The target is lysophospholipase L1 from Oscillospiraceae, possibly a single domain of it, and the binder is a nanobody.

Target sequence: MKRLTQIQVLGDSVLKGVQVDPATNRYITKNEIDIPALEREFGLVVRNQSHFGATCVKGARLLDRLLSRAEPCDAVVMDFGGNDCDYTWPEIAADPAGTHQPHVPPTEFKERYRTMIRKIQERDMVPVLVTLPPLEPQRFFDWWCKDLDQPAVRRWLGGISNIYAHQEHYSRIVEQVAREEGAALVDVRGTFLNHGHLETLICADGTHPNSAGQELITQAFREFGLRWEKALRQQTA

Starting nanobody: QVQLVESGGGLVQAGGSLRLSCAASGFTYPPFYMYWYRQAPGKEREWVAAINLFLGTTEYADSVKGRFTISRDNAKNTVYLQMNSLKPEDTAVYYCYVRRGRDYWGQGTQVTVSA

The two are predicted to dock like this:
């Protein structure tokens, strides 16, 4: 069993640890995902290359740059989908009868993830995909569409719950491509859903995990690390 | 150097049981998923069952649900397919499969279910 010590994280604002400051309603990088605790417990060195607003298109470029360097790397953690599935909401408000596409459509999102996984595996590294934390759809709509023609956006959406369902579809694509390509999966979404009371885990923007949510992200990664160590012990026994 | 080796096939009467094994070796780290497929004469290879070796979660084709059980012994890098209530239509060569960078197939084990 391969021991994992050198970890690269390619992610978006979720793994960057972005939150909404409740006092100011501004974005801050509070970052309460306890990477140092994970490093101590599992003997890791983690380099977090996560960026606010990143899609898997940016992720692919970051991966290519990582692979061009001769730095030690045992695993690549990838956290994309939240920005990929998103829309340019002012365009929808201005043309609610029109056809609108997410920033990275589902087929392209899946194929880009497949390509990134294969590149990592060709280097004998471990690809680790992360499922998407659930959205709170009413907060999402209230935050991202507050200055828009909301009735027009609702006509295009068909219902506020479709914000959640659409993002869930991208989380399912992450699970599907991980299974199809034989990548590892950290099930952050499942950890949130098992906790329940999602309204207590998500910031006012309906999107970013708050402090309690970031603790659950830490827990999801800790659970993965424990399973990896158990598998290591069982292979050597 | 990667090898997948199936065993446990044979001839059995309808209603009987067989247990297939798939031993994996040569991977630099254990597969996260292992699959069983089967191919009946004159038919395309079809998916039968899957297991996530980390989480222990399983999935089955509708045609085998309730009759087949996939399981694991991670210490031996071995996956099993327990096949109960066998039918003549289960007659096939059974393959284990892993995808990691490329497709890895075992050589298959014959299961024949007589009426």
């Amino acid at each position: 069993m391969k021991r994992l010590t050198q970890i690269q994280v390619l992610g978006d604002s979720v793994l960057k640890g972005v939150q909404v400051d409740p006092a100011t309603n501004r974005y801050i990088t509070k970052n309460e995902i306890d990477i140092p605790a994970l490093e101590r417990e599992f003997g890791l060195v983690v380099r977090n290359q996560s960026h606010f607003g990143a899609t898997c298109v940016k992720g692919a470029r970051l991966l290519d740059r990582l692979l061009s360097r001769a730095e030690p790397c045992d695993a690549v953690v990838m956290d994309f989908g939240g920005n990929d599935c998103d829309y340019t909401w002012p365009e929808i408000a201005a043309d609610p009868a029109g056809t609108h596409q997410p920033h990275v459509p589902p087929t392209e999102f899946k194929e880009r993830y497949r390509t990134m996984i294969r590149k990592i595996q060709e280097r004998d590294m471990v690809p680790v995909l992360v499922t998407l934390p659930p959205l709170e759809p009413q907060r999402f709509f209230d935050w991202w569409c507050k200055d828009l023609d909301q009735p027009a956006v609702r006509r295009w959406l068909g219902g506020i719950s479709n914000i959640y369902a659409h993002q869930e579809h991208y989380s399912r694509i992450v699970e599907q491509v991980a299974r199809e390509e034989g990548a590892a999966l950290v099930d952050v979404r499942g950890t949130f859903l098992n906790h329940g009371h999602l309204e207590t885990l998500i910031c006012a923007d309906g999107t970013h995990p708050n402090s309690a949510g970031q603790e659950l992200i830490t827990q999801a990664f800790r659970e993965f690390g424990l399973r990896w160590e158990k598998a290591l012990r069982q292979q050597t026994a | 150097q990667v090898q997948l080796v199936e065993s446990g096939g044979g001839l059995v009467q309808a209603g009987g049981s067989l247990r297939l094994s798939c031993a994996a070796s040569g991977f630099t780290y254990p597969p996260f998923y292992m699959y069983w497929y089967r191919q009946a004469p004159g038919k395309e290879r079809e998916w039968v069952a899957a297991i996530n070796l980390f989480l222990g979660t399983t999935e089955y084709a509708d045609s085998v649900k309730g009759r087949f059980t996939i399981s694991r012994d991670n210490a031996k890098n071995t996956v099993y397919l327990q096949m109960n209530s066998l039918k003549p239509e289960d007659t096939a060569v059974y393959y284990c499969y892993v995808r990691r960078g490329r497709d890895y197939w075992g050589q298959g084990t014959q299961v024949t279910v007589s009426a």

The site on the target includes a hydrophobic patch (Val126, Ala184, Phe224, Trp228), a helix end and loop running from Ala178 to Ala183, and a polar edge around Arg118 and Gln121. Numbering is sequential along each chain rather than by an antibody scheme. All complexes here are computer models, and every outcome is a prediction drawn from them, not a measurement. The starting nanobody is the first reference, and each step is compared with the best design so far.

## Step 1: position 54

The edit is leucine in place of Phe54, a CDR2 residue lying against target Phe224, Arg227 and Trp228. It is predicted to be damaging, and the reference stays. The variant has no reliable placement, but leucine probably covers this patch less well than a flat ring.

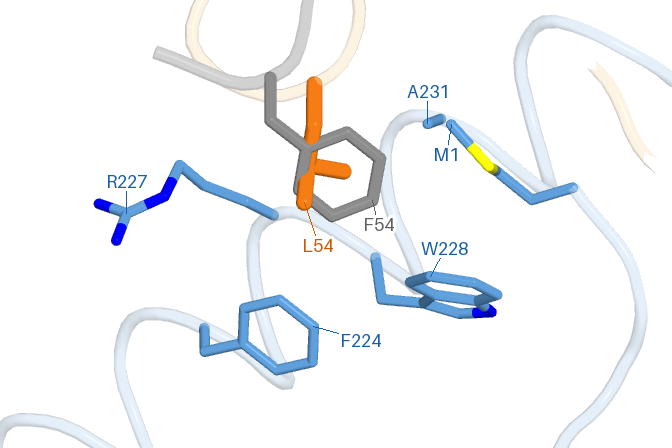
Leucine (orange) in place of Phe54 (gray), with target residues in blue, including Phe224, Arg227 and Trp228. Each close-up shows one of several predicted models, with close polar atoms joined by dashes; some don't hold up in repeat predictions, and the text doesn't count them.

## Step 2: position 99

Tyrosine goes in place of Arg99 in CDR3, which forms a salt bridge with target Glu181 near the like-charged target Arg118. This is predicted to be severely damaging and is dropped. The binding geometry becomes uncertain; a bulky ring may fit poorly beside Glu181.

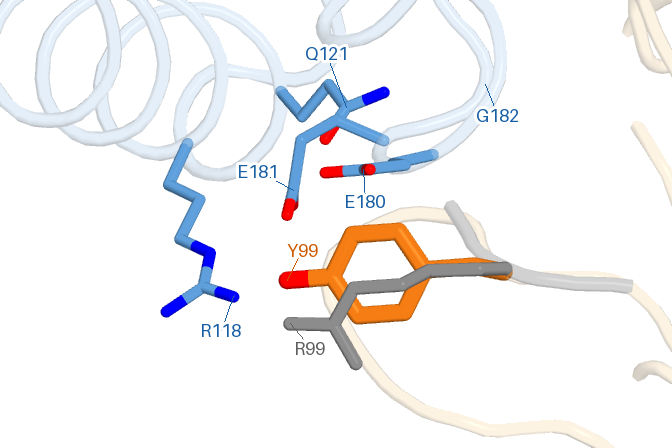
Tyrosine in place of Arg99, overlaid on the earlier pose, with target Arg118 and Glu181.

## Step 3: positions 29 and 55

This step puts methionine in place of Tyr29 and histidine in place of Leu55. Tyr29 touches target Lys2, Val126 and Trp228 and hydrogen-bonds to the Met125 backbone, while Leu55 meets target Arg227. The pair is predicted to be strongly damaging, and neither edit is kept. No dependable complex emerges. Lost packing at either position could be responsible.

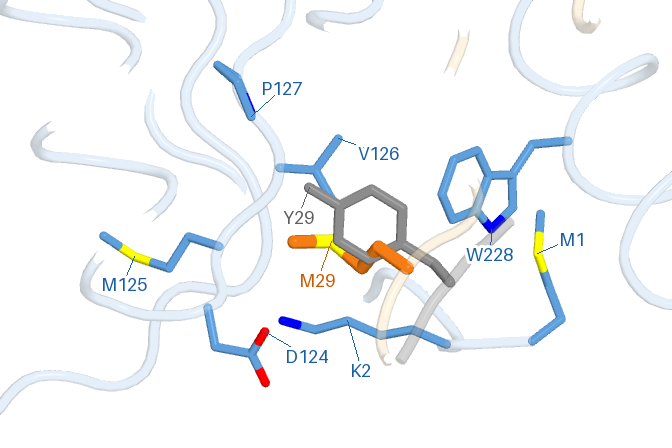
Methionine in place of Tyr29, overlaid on the earlier pose, with target Lys2, Val126 and Trp228.

## Step 4: positions 55 and 99

Isoleucine in place of Leu55 accompanies tyrosine in place of Arg99. The old residues contact target Arg227 and Glu181, respectively. The combination is predicted to be severely damaging and is discarded. Its contacts are uncertain, but step 2 suggests that the tyrosine alone could account for the loss.

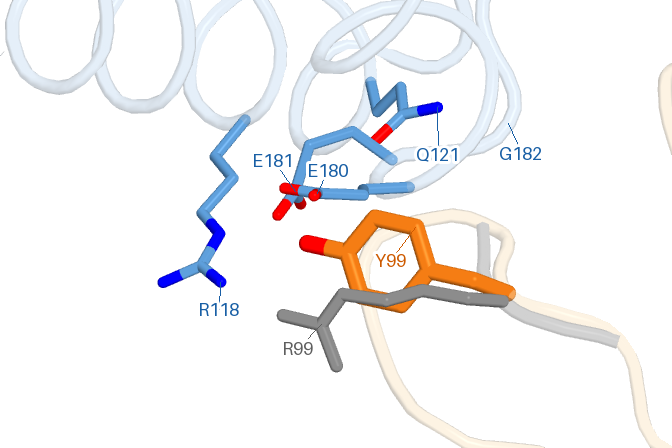
Tyrosine in place of Arg99, superposed on the earlier pose, near target Arg118, Gln121 and Glu181.

## Step 5: position 100

The edit is lysine in place of Arg100, which rests against target Gln121. It is predicted to be damaging, so arginine stays. The variant cannot be placed with confidence. Since the charge is preserved, arginine's reach or flat guanidinium group may be what matters.

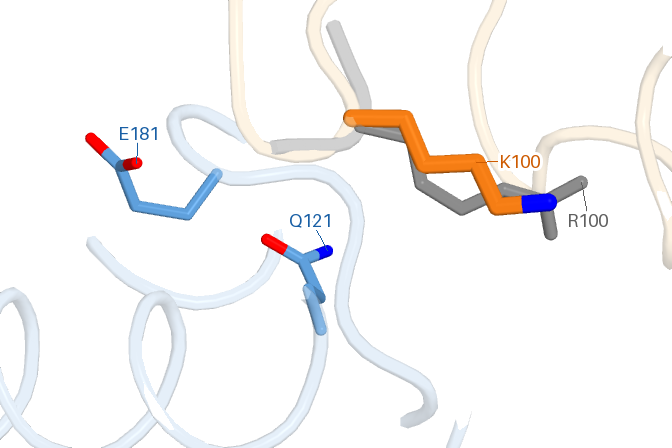
Lysine in place of Arg100, with target Gln121 and Glu181.

## Step 6: position 99

Threonine goes in place of Arg99, the salt-bridge partner of target Glu181. This is predicted to be tolerated, and the reference is unchanged. Thr99 still touches Glu181, but both the salt bridge and the like-charge approach to target Arg118 disappear. These changes may offset each other.

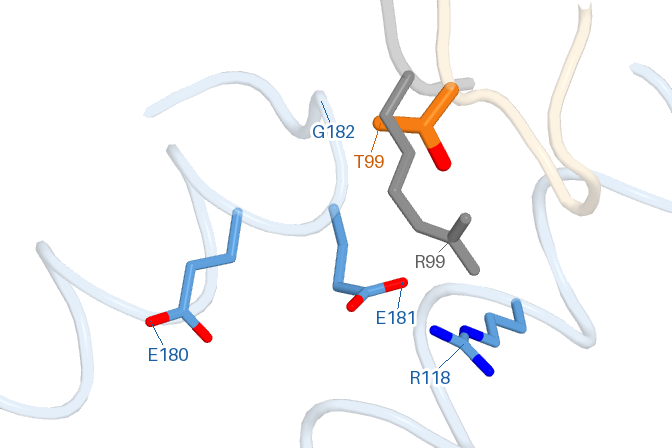
Threonine in place of Arg99, with target Arg118 and Glu181.

## Step 7: positions 33 and 99

The edits are phenylalanine in place of Tyr33, which covers target Ala178, Arg179 and Gly182, and leucine in place of Arg99, beside target Glu181. Together they are predicted to be strongly damaging and are set aside. There is no trustworthy pose to inspect. A greasy leucine among charges, the missing hydroxyl, or both could be the cause.

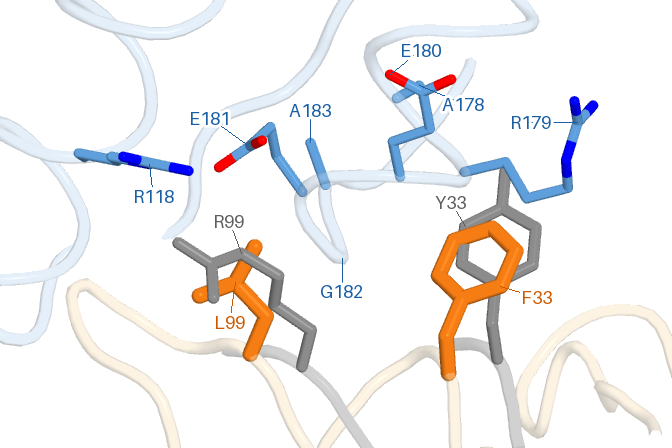
Phenylalanine in place of Tyr33 and leucine in place of Arg99, with target Arg118 and Ala178 through Ala183.

## Step 8: position 35

Phenylalanine goes in place of Tyr35, which hydrogen-bonds to the backbone of target Arg179. The edit is predicted to be highly advantageous and enters the reference.

Phe35 now lies against Arg179. Binder Pro30 gains contact with target Ala231 and binder Phe32 with target Phe224, while binder Tyr29 loses its bond to target Met125. Tyrosine may be slightly too long here, so that removing its hydroxyl lets CDR1 settle onto the hydrophobic patch.

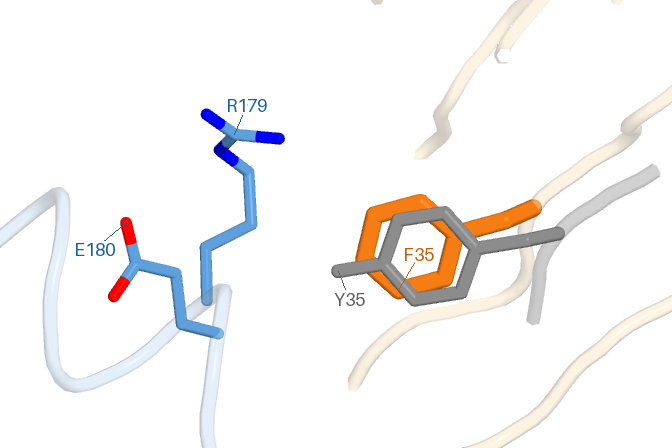
Phenylalanine in place of Tyr35, with target Arg179 and Glu180.

## Step 9: positions 33 and 101

This step puts tryptophan in place of Tyr33, over target Ala178, Arg179 and Gly182, and asparagine in place of Gly101, whose backbone bonds to target Gln121. The pair is predicted to be advantageous, and both edits carry forward.

Trp33 keeps the old packing and adds hydrogen bonds to the target backbone at Ala178 and Ala183. Asn101 touches Gln121 without the former bond. Binder Pro30, Leu55 and Glu59 pick up target Trp228, Leu185 and Arg179, respectively. The indole's bonding is a plausible contributor, but the edits are not tested separately.

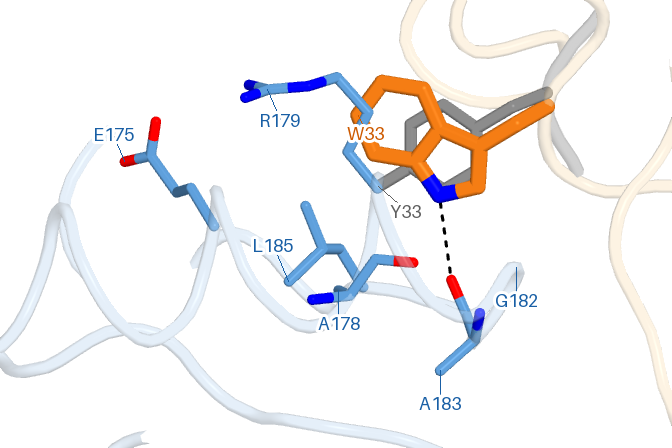
Tryptophan in place of Tyr33, with target Ala178, Arg179, Gly182 and Ala183.

## Step 10: position 32

The edit is isoleucine in place of Phe32, which nestles among target Val126, Ala183, Ala184, Phe224 and Trp228. It is predicted to be severely damaging and is not retained. Ile32 no longer reaches Val126 or Phe224. Binder Pro30 also leaves target Trp228 and Ala231, and binder Trp33 loses its bond to target Ala178, suggesting that the phenyl ring anchors the surrounding loop.

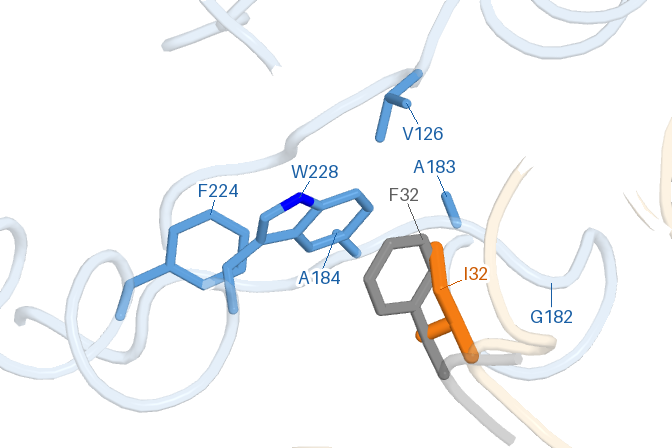
Isoleucine in place of Phe32, with target Val126, Ala184, Phe224 and Trp228.

## Step 11: position 29

Phenylalanine goes in place of Tyr29, which contacts target Lys2, Val126 and Trp228. This is predicted to be damaging, and tyrosine remains. Phe29 holds the hydrophobic contacts but loses Lys2, so the hydroxyl probably suits the polar rim of the patch.

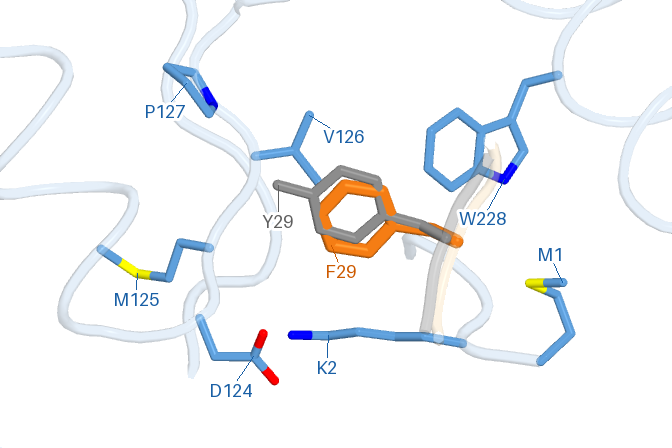
Phenylalanine in place of Tyr29, with target Lys2, Val126 and Trp228.

## Step 12: position 35

The edit is glutamine in place of Phe35, which leans on target Arg179. It is predicted to be advantageous and gives a new reference.

Gln35 keeps that contact and hydrogen-bonds to both the backbone and side chain of Arg179. Binder Trp47 and Ala50 now pack against this arginine, while binder Glu59 stops doing so. Binder Pro30 trades target Trp228 for Gln235, and binder Thr28 loses a backbone bond to target Lys2. A flexible amide seems to supply hydrogen bonds without tyrosine's rigid length.

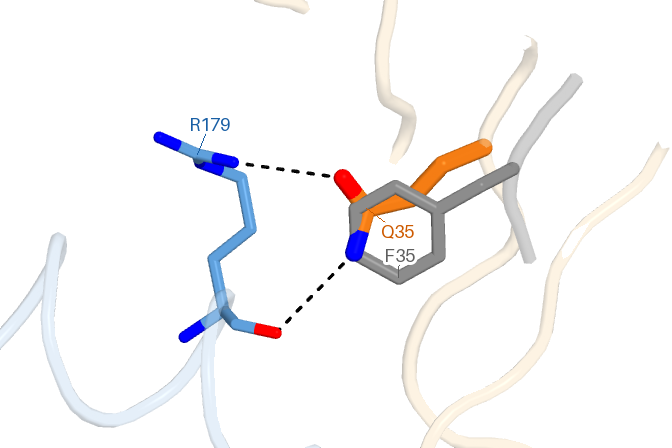
Glutamine in place of Phe35, with target Arg179.

## Step 13: positions 33 and 35

Tyrosine goes in place of both Trp33 and Gln35. Trp33 bonds to the target backbone at Ala178 and Ala183, and Gln35 bonds to target Arg179. The pair is predicted to be strongly damaging, so the reference holds.

Tyr33 lacks the backbone bonds and tryptophan's contact with target Leu185. Tyr35 bonds only to the backbone of Arg179, which also loses its contacts with binder Trp47 and Ala50. Either edit, or both, may spoil the fit around the helix end.

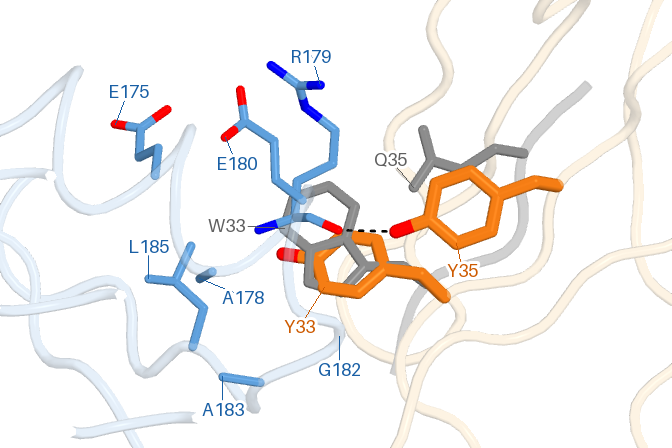
Tyrosines in place of Trp33 and Gln35, with target Ala178, Arg179, Ala183 and Leu185.

## Step 14: position 27

The edit is tyrosine in place of Phe27, whose backbone bonds to target Gln235. It is predicted to be tolerated and is not adopted. Tyr27 keeps the bond and adds packing against Gln235, which apparently counts for little at the edge of the site.

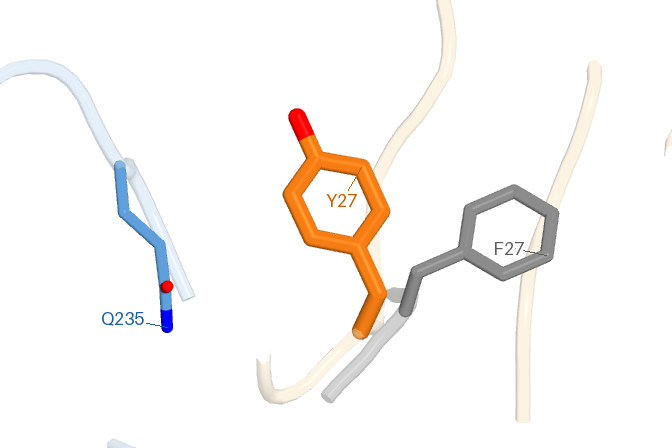
Tyrosine in place of Phe27, with target Gln235.

## Step 15: position 33

Glutamine goes in place of Trp33, which covers target Ala178, Arg179, Gly182 and Leu185 while bonding to the nearby backbone. This is predicted to be damaging, and tryptophan stays. Gln33 preserves the hydrogen bonds but loses packing against Ala178 and Leu185, implying that the indole's broad surface matters too.

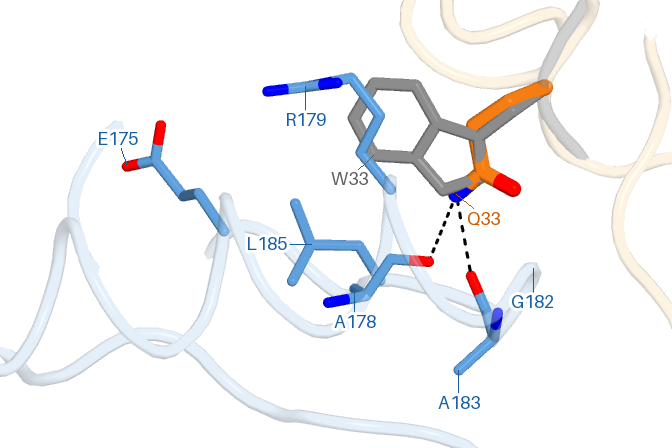
Glutamine in place of Trp33, with target Ala178, Ala183 and Leu185.

## Step 16: position 101

The edit is tyrosine in place of Asn101, which touches target Gln121. It is predicted to be tolerated, leaving the reference as it is. Tyr101 spreads over target Arg118, Gln121 and Glu122, and its backbone bonds to Gln121. Losses may cancel these gains: binder Arg100 gives up its backbone bond to Gln121, and binder Arg99 leaves target Gly182.

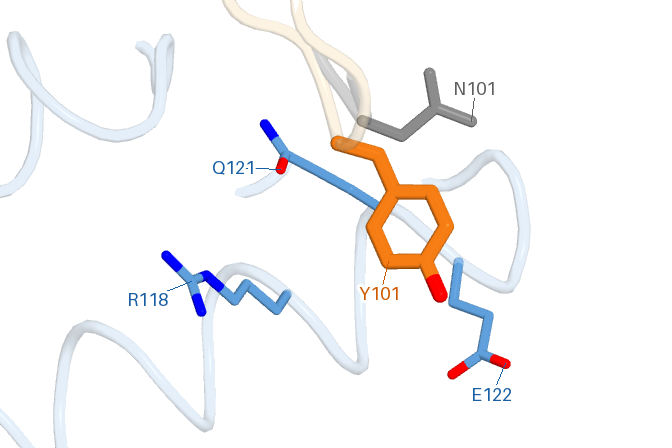
Tyrosine in place of Asn101, with target Arg118, Gln121 and Glu122.

## The resulting design

The best design comes from step 12: QVQLVESGGGLVQAGGSLRLSCAASGFTYPPFWMQWYRQAPGKEREWVAAINLFLGTTEYADSVKGRFTISRDNAKNTVYLQMNSLKPEDTAVYYCYVRRNRDYWGQGTQVTVSA

It carries tryptophan in place of Tyr33, glutamine in place of Tyr35 and asparagine in place of Gly101. Together these edits are predicted to be highly advantageous over the start, with a confidently modelled interface.

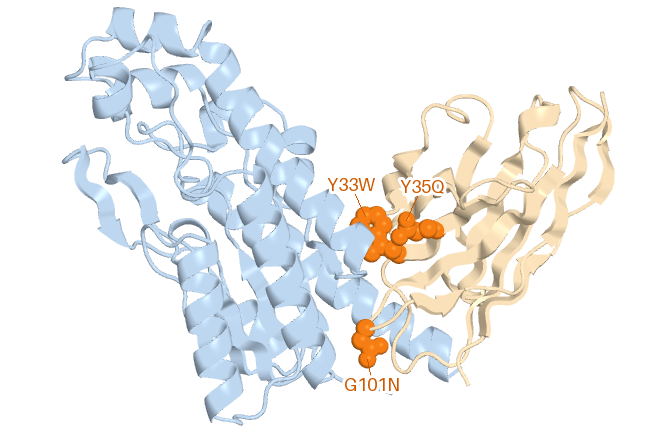
The final complex, with the target pale blue, the binder pale orange and the side chains that differ from the start as orange spheres.

## What this target wants

The predictions favor aromatic binder residues on the hydrophobic patch: phenylalanine at 32 and 54, and tyrosine, with its hydroxyl, at 29. Around target Arg179 they favor side chains that combine packing with hydrogen bonding, namely a broad tryptophan at binder position 33 and a flexible glutamine at 35. At the polar edge, binder position 100 prefers arginine to lysine, 99 accepts arginine or threonine, and 101 accepts asparagine or tyrosine.

They argue against aliphatic replacements at 32 and 54, glutamine at 33, and tyrosine at 35 or 99. Extra peripheral contacts from 27 or 101 bring no clear predicted gain.